User: The target is a hydrogenase maturation protease from Clostridiaceae.

Target sequence: MKSKVIGIGNRIMSDDAIGNLIAEELKEVLEKLGVEVIVGETDIEYCLSCIEDGDVLFIIDATLYGLEPGTLTILELESCKEDYDKGYSQHQLSLIKLLSNCSVKKVSGYIVGIEVSNVGFGVEISEILKNNFNEIKQRVYDFITSKGE

Starting minibinder: MSSKYLEERYRKQKGGKASEVKLFVLLHFAYTEYYRELRKSGGNKKLGKEVLEEYFEDIEEIVKDNPEYRKVYEQVVEKFSQ

Predicted starting complex, target first:
């Protein structure tokens, strides 16, 4: 059983990069604690190849629920099966949907959603997320480490 | 992943003209293949740039007379080509 963090998102769509950026920033410190970090980008096949039965996953992703940017929405992976499909998030081929629907791997864990403000074309995250980046990173770190024990 | 899925995702999140959706799909594939090549080659940016170049002609056709889209495209190229 191993804890794994998976950042996903698209760096050319502004705030949609946030999951990858947070995962990158936490990689060194979490790996020293025995938590593997995968910066998955948009490559679902790569992410799946890194997942093994018995893993506890922390999937970091952007959300557009209309909350204040930077707000964390944390859902248990098992409970996301129907709600995730009905939510504002990704369609049928997203990593989260595949894990929930196919049951190909026996995994548990969480979706760590980070509310964003802008997902238009752009290579930089919004000023709001830049200004709150360290706070968001710390809250994500605190959550992951609180479940690793 | 099919281009239809990516088009639907983009329209659901942003809406947009057919040319904007096509640009999104091409940039998404270019970006994904670039990082996939970097991971496979241990960070070889020359090989990554060669992958991006396979998309340049199609992208240039979309952006050639569209200053806003050209600016976005140039920012993407600059960020990922060093």

All structures and binding changes here are computed predictions, not laboratory measurements.

What does K to F at position 14 of the binder do?

Expert: It scores about level with the starting design, which remains the baseline. In helix 1, K14 lies against the target's V119 and G120, while the phenylalanine meets M13 and G120. Binder Q13 gains a hydrogen bond to the target's V119 backbone, but binder L23 loses contact with target F121, so the changes may offset each other.

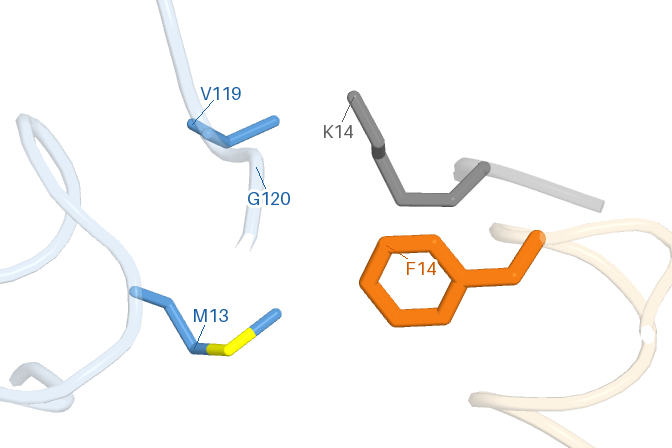
K to F at position 14, with the old side chain gray, the new one orange, and target M13, V119 and G120 blue. Dashes in these pictures mark polar contacts in a single prediction; the text goes by what most predictions agree on, which may be fewer bonds.

User: What about K to Y at position 12 with R to L at position 39?

Expert: The pair scores far below the baseline and is dropped. K12 has no consistent target contact, whereas R39, in helix 2, forms a salt bridge with target D43 and rests against Y46. The variant cannot be placed reliably. Leucine's inability to pair with aspartate is a likely cause, though the two mutations are not separated.

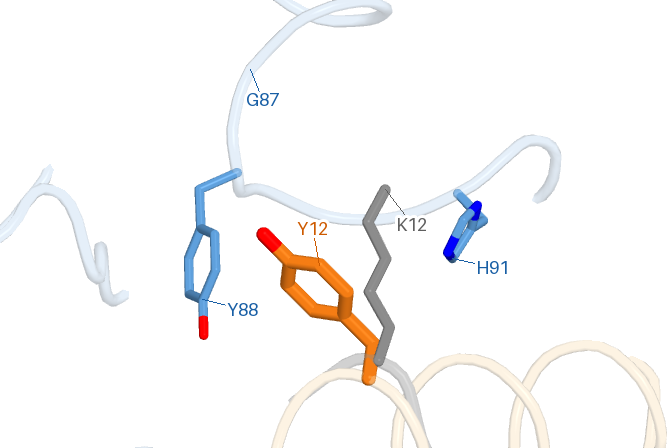
K to Y at position 12, overlaid on the earlier pose near target G87, Y88 and H91.

User: How does L to A at position 26 fare?

Expert: It is predicted to bind more tightly and becomes the baseline. Neither leucine nor the smaller alanine makes a lasting target contact from this helix 2 position, so the contacts don't explain the gain.

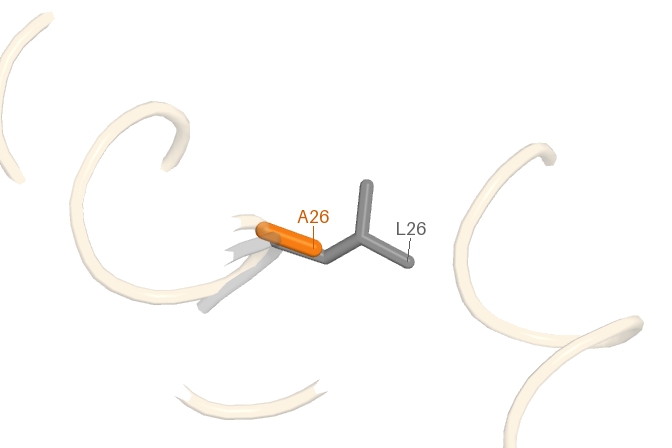
L to A at position 26, with no target residue close enough to draw.

User: This round combines K to F at position 14, K to P at position 17 and Y to I at position 35. What happens?

Expert: Predicted binding is essentially unchanged, and the baseline stays. F14 settles against target M13 and V119, where lysine only grazes V119 and G120. Position 17, in a loop, engages the target with neither side chain. In helix 2, Y35 contacts target R11 and E41, and the smaller isoleucine keeps only E41.

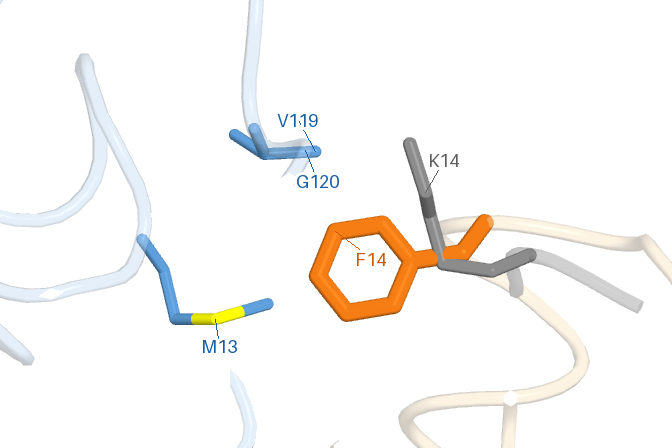
K to F at position 14, beside target M13, V119 and G120.

User: And R to Y at position 9 with Q to L at position 13?

Expert: These score about the same as the baseline, so neither is kept. Both sit in helix 1. Tyrosine retains arginine's contact with target Q90 and adds S89, while leucine meets target L64 and V119 just as glutamine does. More hydrophobic surface here brings no evident benefit.

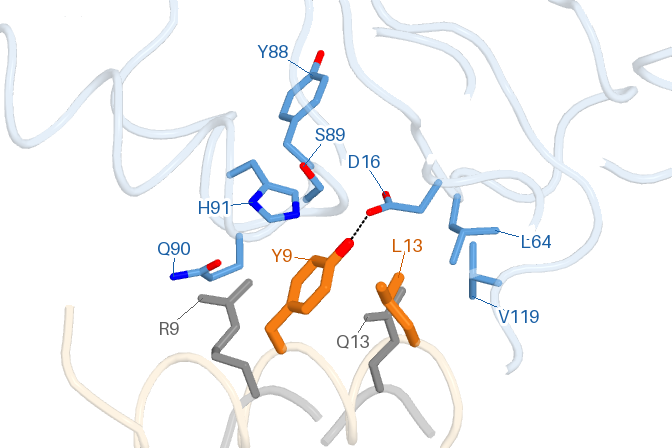
R to Y at position 9 and Q to L at position 13, with target residues including L64, S89, Q90 and V119.

User: What comes of R to T at position 9 and Y to F at position 35?

Expert: The combination is computed to be neutral and is not carried forward. The short threonine only brushes target Q90, which arginine lies against. F35 keeps tyrosine's contacts with target R11 and E41, suggesting that the hydroxyl contributes little.

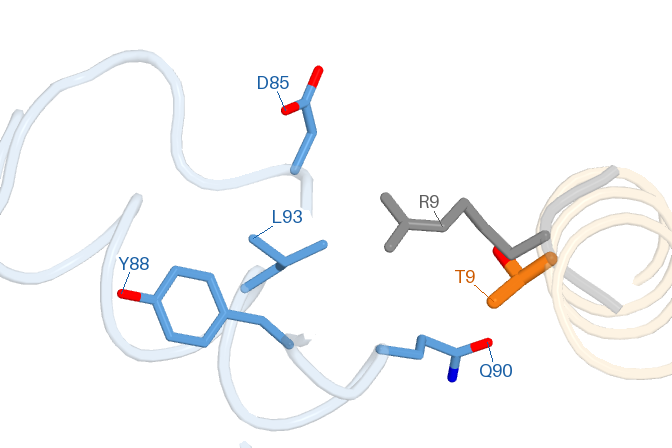
R to T at position 9, near target D85, Y88, Q90 and L93.

User: What does T to I at position 32 do?

Expert: That mutation is computed to be unfavorable, so the baseline keeps threonine. From helix 2, T32 hydrogen bonds to target T42. Isoleucine still touches T42 but has no hydroxyl to make the bond, which may explain the decline. The binder also shifts, its E20 reaching target F121 and its R9 leaving target Q90.

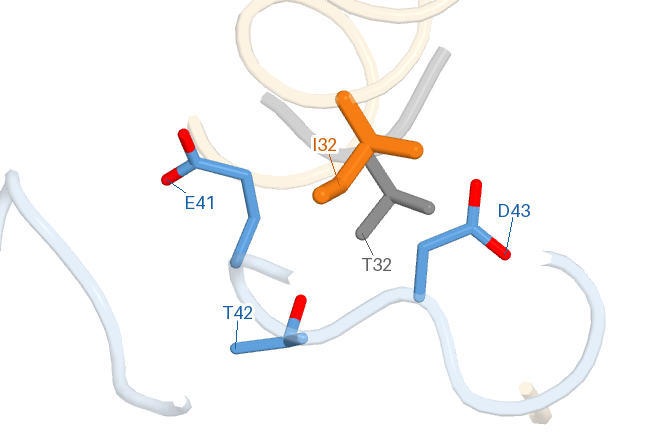
T to I at position 32, with target E41, T42 and D43.

User: How about R to Y at position 36 with R to K at position 39?

Expert: Binding is predicted to be much weaker, and both are discarded. In helix 2, R36 forms salt bridges with target D43 and E45, and R39 also pairs with D43. The variant has no dependable placement. Tyrosine removes a positive charge, and lysine offers fewer hydrogen bond donors than arginine, so either could weaken the match to this acidic patch.

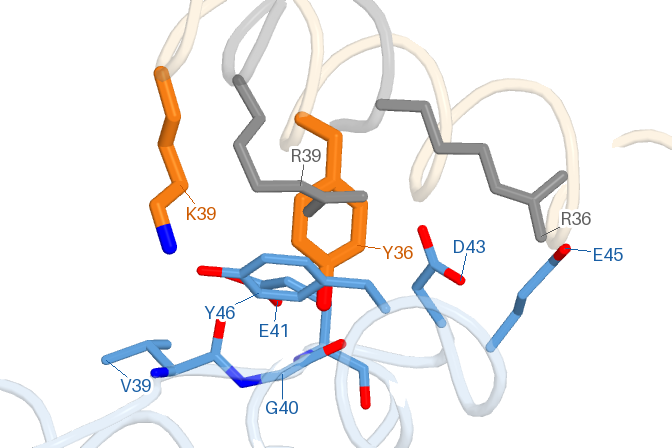
R to Y at position 36 and R to K at position 39, overlaid on the earlier pose near target D43, E45 and Y46.

User: What about K to P at position 17 by itself?

Expert: It scores level with the baseline, which stands. Neither residue holds a contact with the target, and any stiffening of the loop by proline has no apparent effect.

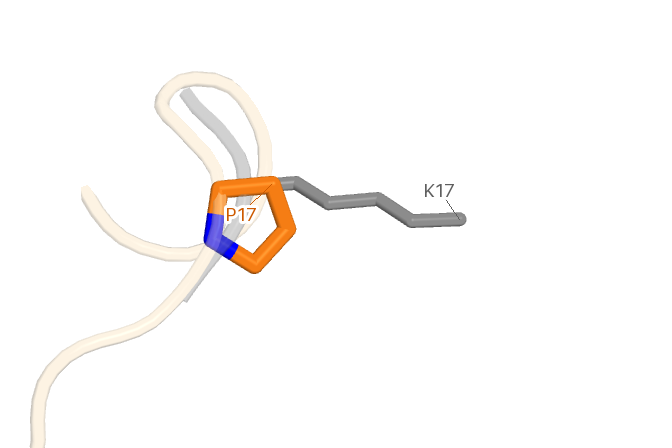
K to P at position 17, with no target residue within drawing range.

User: Next are Y to H at position 5 and R to A at position 36. How do they do?

Expert: They are computed to be strongly unfavorable and are left behind. Y5, in helix 1, only skims target Q90, L93 and S94, while alanine cannot replace R36's salt bridges to target D43 and E45. With no reliable bound arrangement to inspect, the lost charge is the likelier explanation, though histidine may contribute.

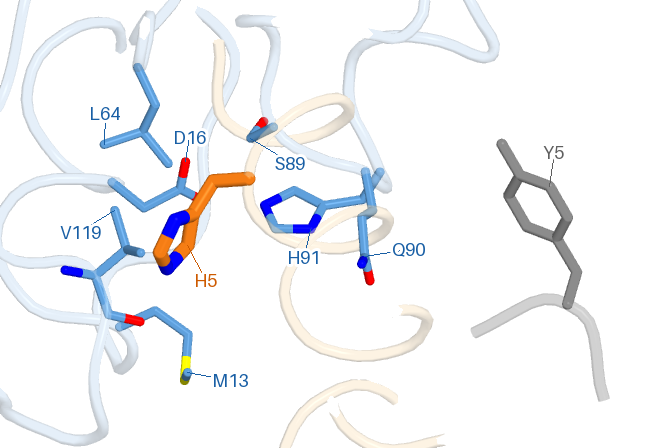
Y to H at position 5, overlaid on the earlier pose with target residues including S89, Q90 and H91.

User: What follows from F to L at position 24, Y to P at position 35 and R to N at position 36?

Expert: This variant scores far below the baseline and is not kept. Its placement is uncertain, and each mutation could do harm in helix 2. Leucine removes the ring lying against target M13 and F121. Proline replaces the side chain meeting target R11 and E41 and tends to break helices. Asparagine lacks the charge to pair with target D43 and E45.

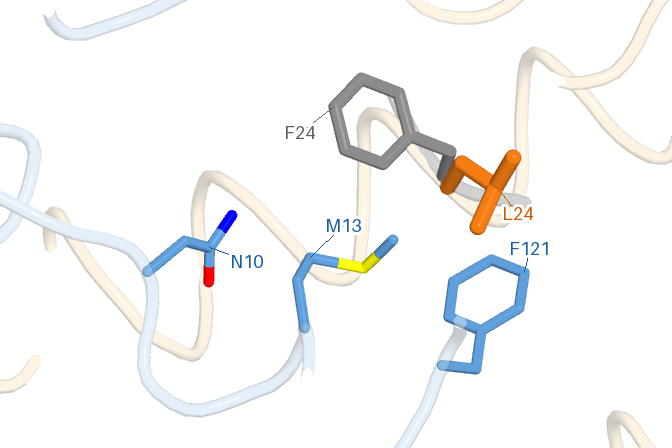
F to L at position 24, overlaid on the earlier pose beside target N10, M13 and F121.

User: And S to E at position 19, E to D at position 33 and Y to I at position 35?

Expert: Together they score above the baseline, and all three are carried forward. Positions 19 and 33 of helix 2 have no persistent target contact before or after, and I35 keeps target E41 while losing R11. Elsewhere, binder K14, E20 and F80 gain contacts with target G120, F121 and V123, respectively. The binder may sit a little better overall, but no single mutation can take the credit.

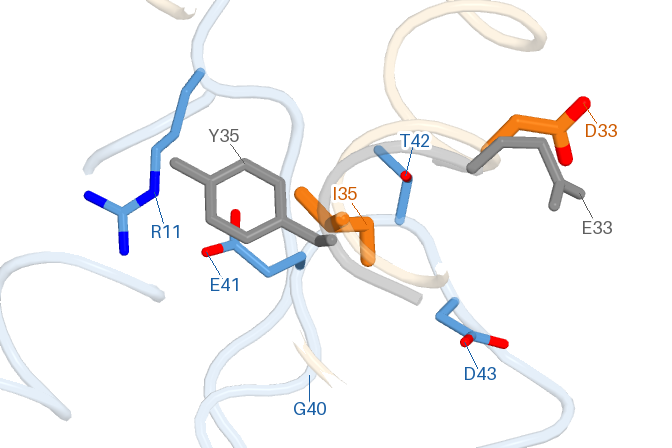
Y to I at position 35 and E to D at position 33, with target R11 and G40 through D43.

User: How do K to F at position 14, K to P at position 17 and V to A at position 72 compare with that?

Expert: The variant is predicted to bind more weakly, so the baseline holds. F14 trades target G120 for M13 and V119, and position 17 stays uninvolved. In helix 4, A72 touches target F121 as valine does. Binder V76 gains contact with that ring, but binder E20 and L23 lose it, and binder F80 loses target V123. The first two mutations are neutral in earlier rounds, which casts suspicion on alanine.

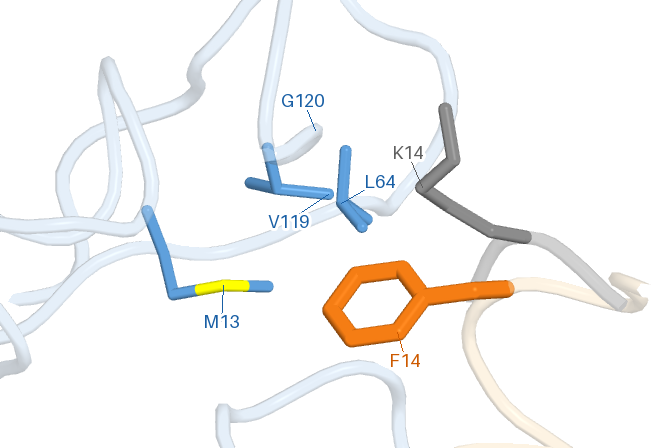
K to F at position 14, among target M13, L64, V119 and G120.

User: What about I to Q at position 35 with V to A at position 72?

Expert: This pair scores below the baseline and is set aside. Q35 preserves the contact with target E41, and A72 the one with target F121, but binder E20 again loses F121. Alanine appears in both of these declines, perhaps because it gives up nonpolar surface and adds nothing in return, though it is not tested alone.

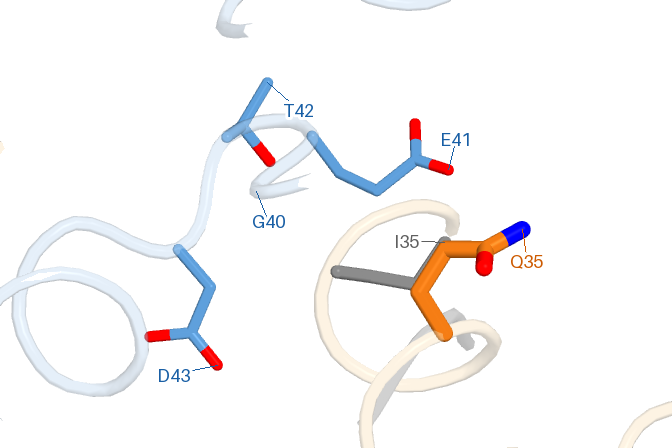
I to Q at position 35, near target G40, E41, T42 and D43.

User: What happens with R to K at position 9 and T to V at position 32?

Expert: Predicted binding is far weaker, and neither is adopted. In this baseline, R9 forms a salt bridge with target D16, and T32 hydrogen bonds to target T42. The variant finds no trustworthy position on the target. Valine matches threonine's shape but, like isoleucine, lacks its hydroxyl. Since position 9 tolerates other replacements in earlier rounds, that missing hydroxyl is the more plausible cause.

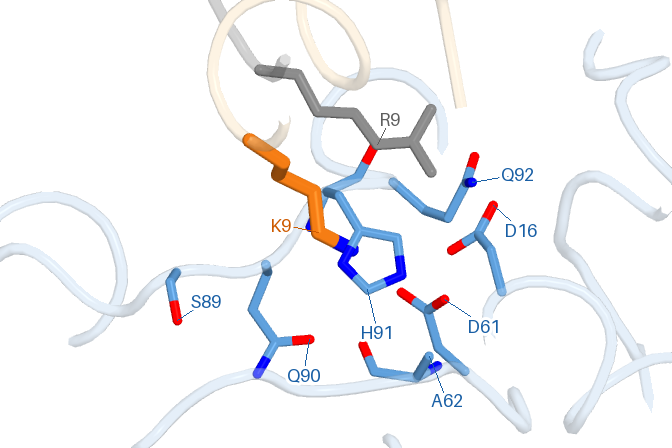
R to K at position 9, overlaid on the earlier pose with target residues including D16, S89 and Q90.

User: How does Q to K at position 75 fare?

Expert: It is computed to make little difference, so glutamine stays. Either side chain only grazes target V123 from helix 4. Binder R9 loses its salt bridge to target D16 and binder K14 loses target G120, which suggests those contacts are dispensable.

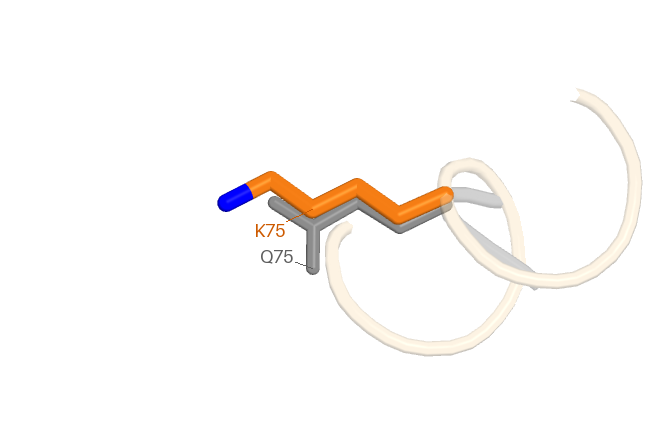
Q to K at position 75, with no target residue near enough to show.

User: What do V to S at position 72 and F to Y at position 80 do?

Expert: This design is predicted to bind much more tightly and becomes the baseline. S72 keeps valine's contact with target F121 and adds a hydrogen bond to its backbone, which alanine's side chain cannot offer. Also in helix 4, Y80 retains target I12 but gives up R11 and V123.

Binder F24 gains target G120, and binder L27 gains target M13 plus a backbone hydrogen bond to N10. Contacts from binder R9, K14 and E20 to target D16, G120 and F121, respectively, disappear. The new hydrogen bonds may seat the binder better, but the two mutations' contributions cannot be separated.

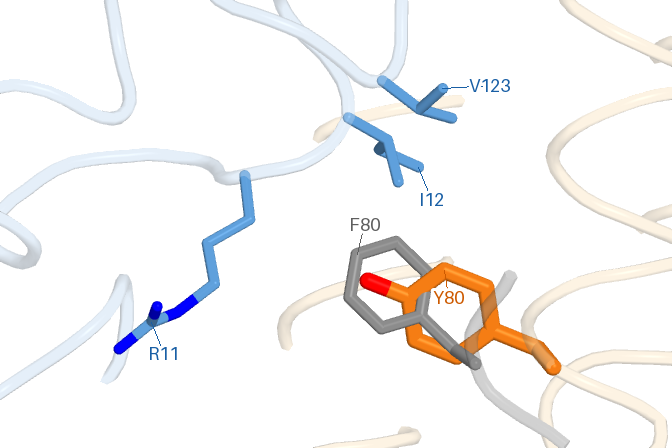
F to Y at position 80, beside target R11, I12 and V123.

User: Which design is best overall, and what does this target want from a binder?

Expert: The best is that latest baseline: MSSKYLEERYRKQKGGKAEEVKLFVALHFAYTDYIRELRKSGGNKKLGKEVLEEYFEDIEEIVKDNPEYRKSYEQVVEKYSQ

It scores far above the start, has a confidently predicted interface, and carries E19, A26, D33, I35, S72 and Y80.

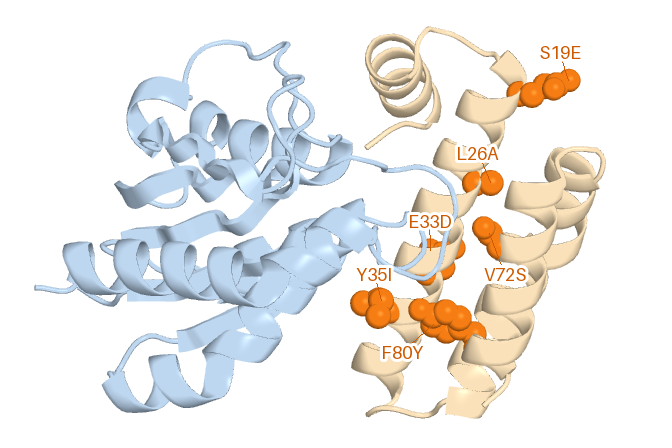
The final complex, with the target pale blue, the binder pale orange and side chains that differ from the start as orange spheres.

The predictions favor a hydrophobic face over the target's I12, M13, F121 and V123, supplied by binder residues including Y10, L23, F24, L27, V76 and Y80. Binder Y31 adds hydrogen bonds to target R11 and E41, although no round tests it. In helix 4, they favor S72, with its small hydroxyl side chain bonded to the target's F121 backbone, together with Y80.

On helix 2, they favor threonine at 32 for its hydrogen bond to target T42, and arginines at 36 and 39 facing the acidic patch of target D43 and E45. Alanine is preferred to leucine at 26, for reasons the contacts don't reveal. Binder positions 9, 13, 14, 17 and 75 tolerate some change, and 35 accepts tyrosine, phenylalanine or isoleucine.

The predictions argue against nonpolar replacements at 32 and, on the evidence of combined mutations only, against replacing either of those arginines, putting proline at 35 or using alanine at 72.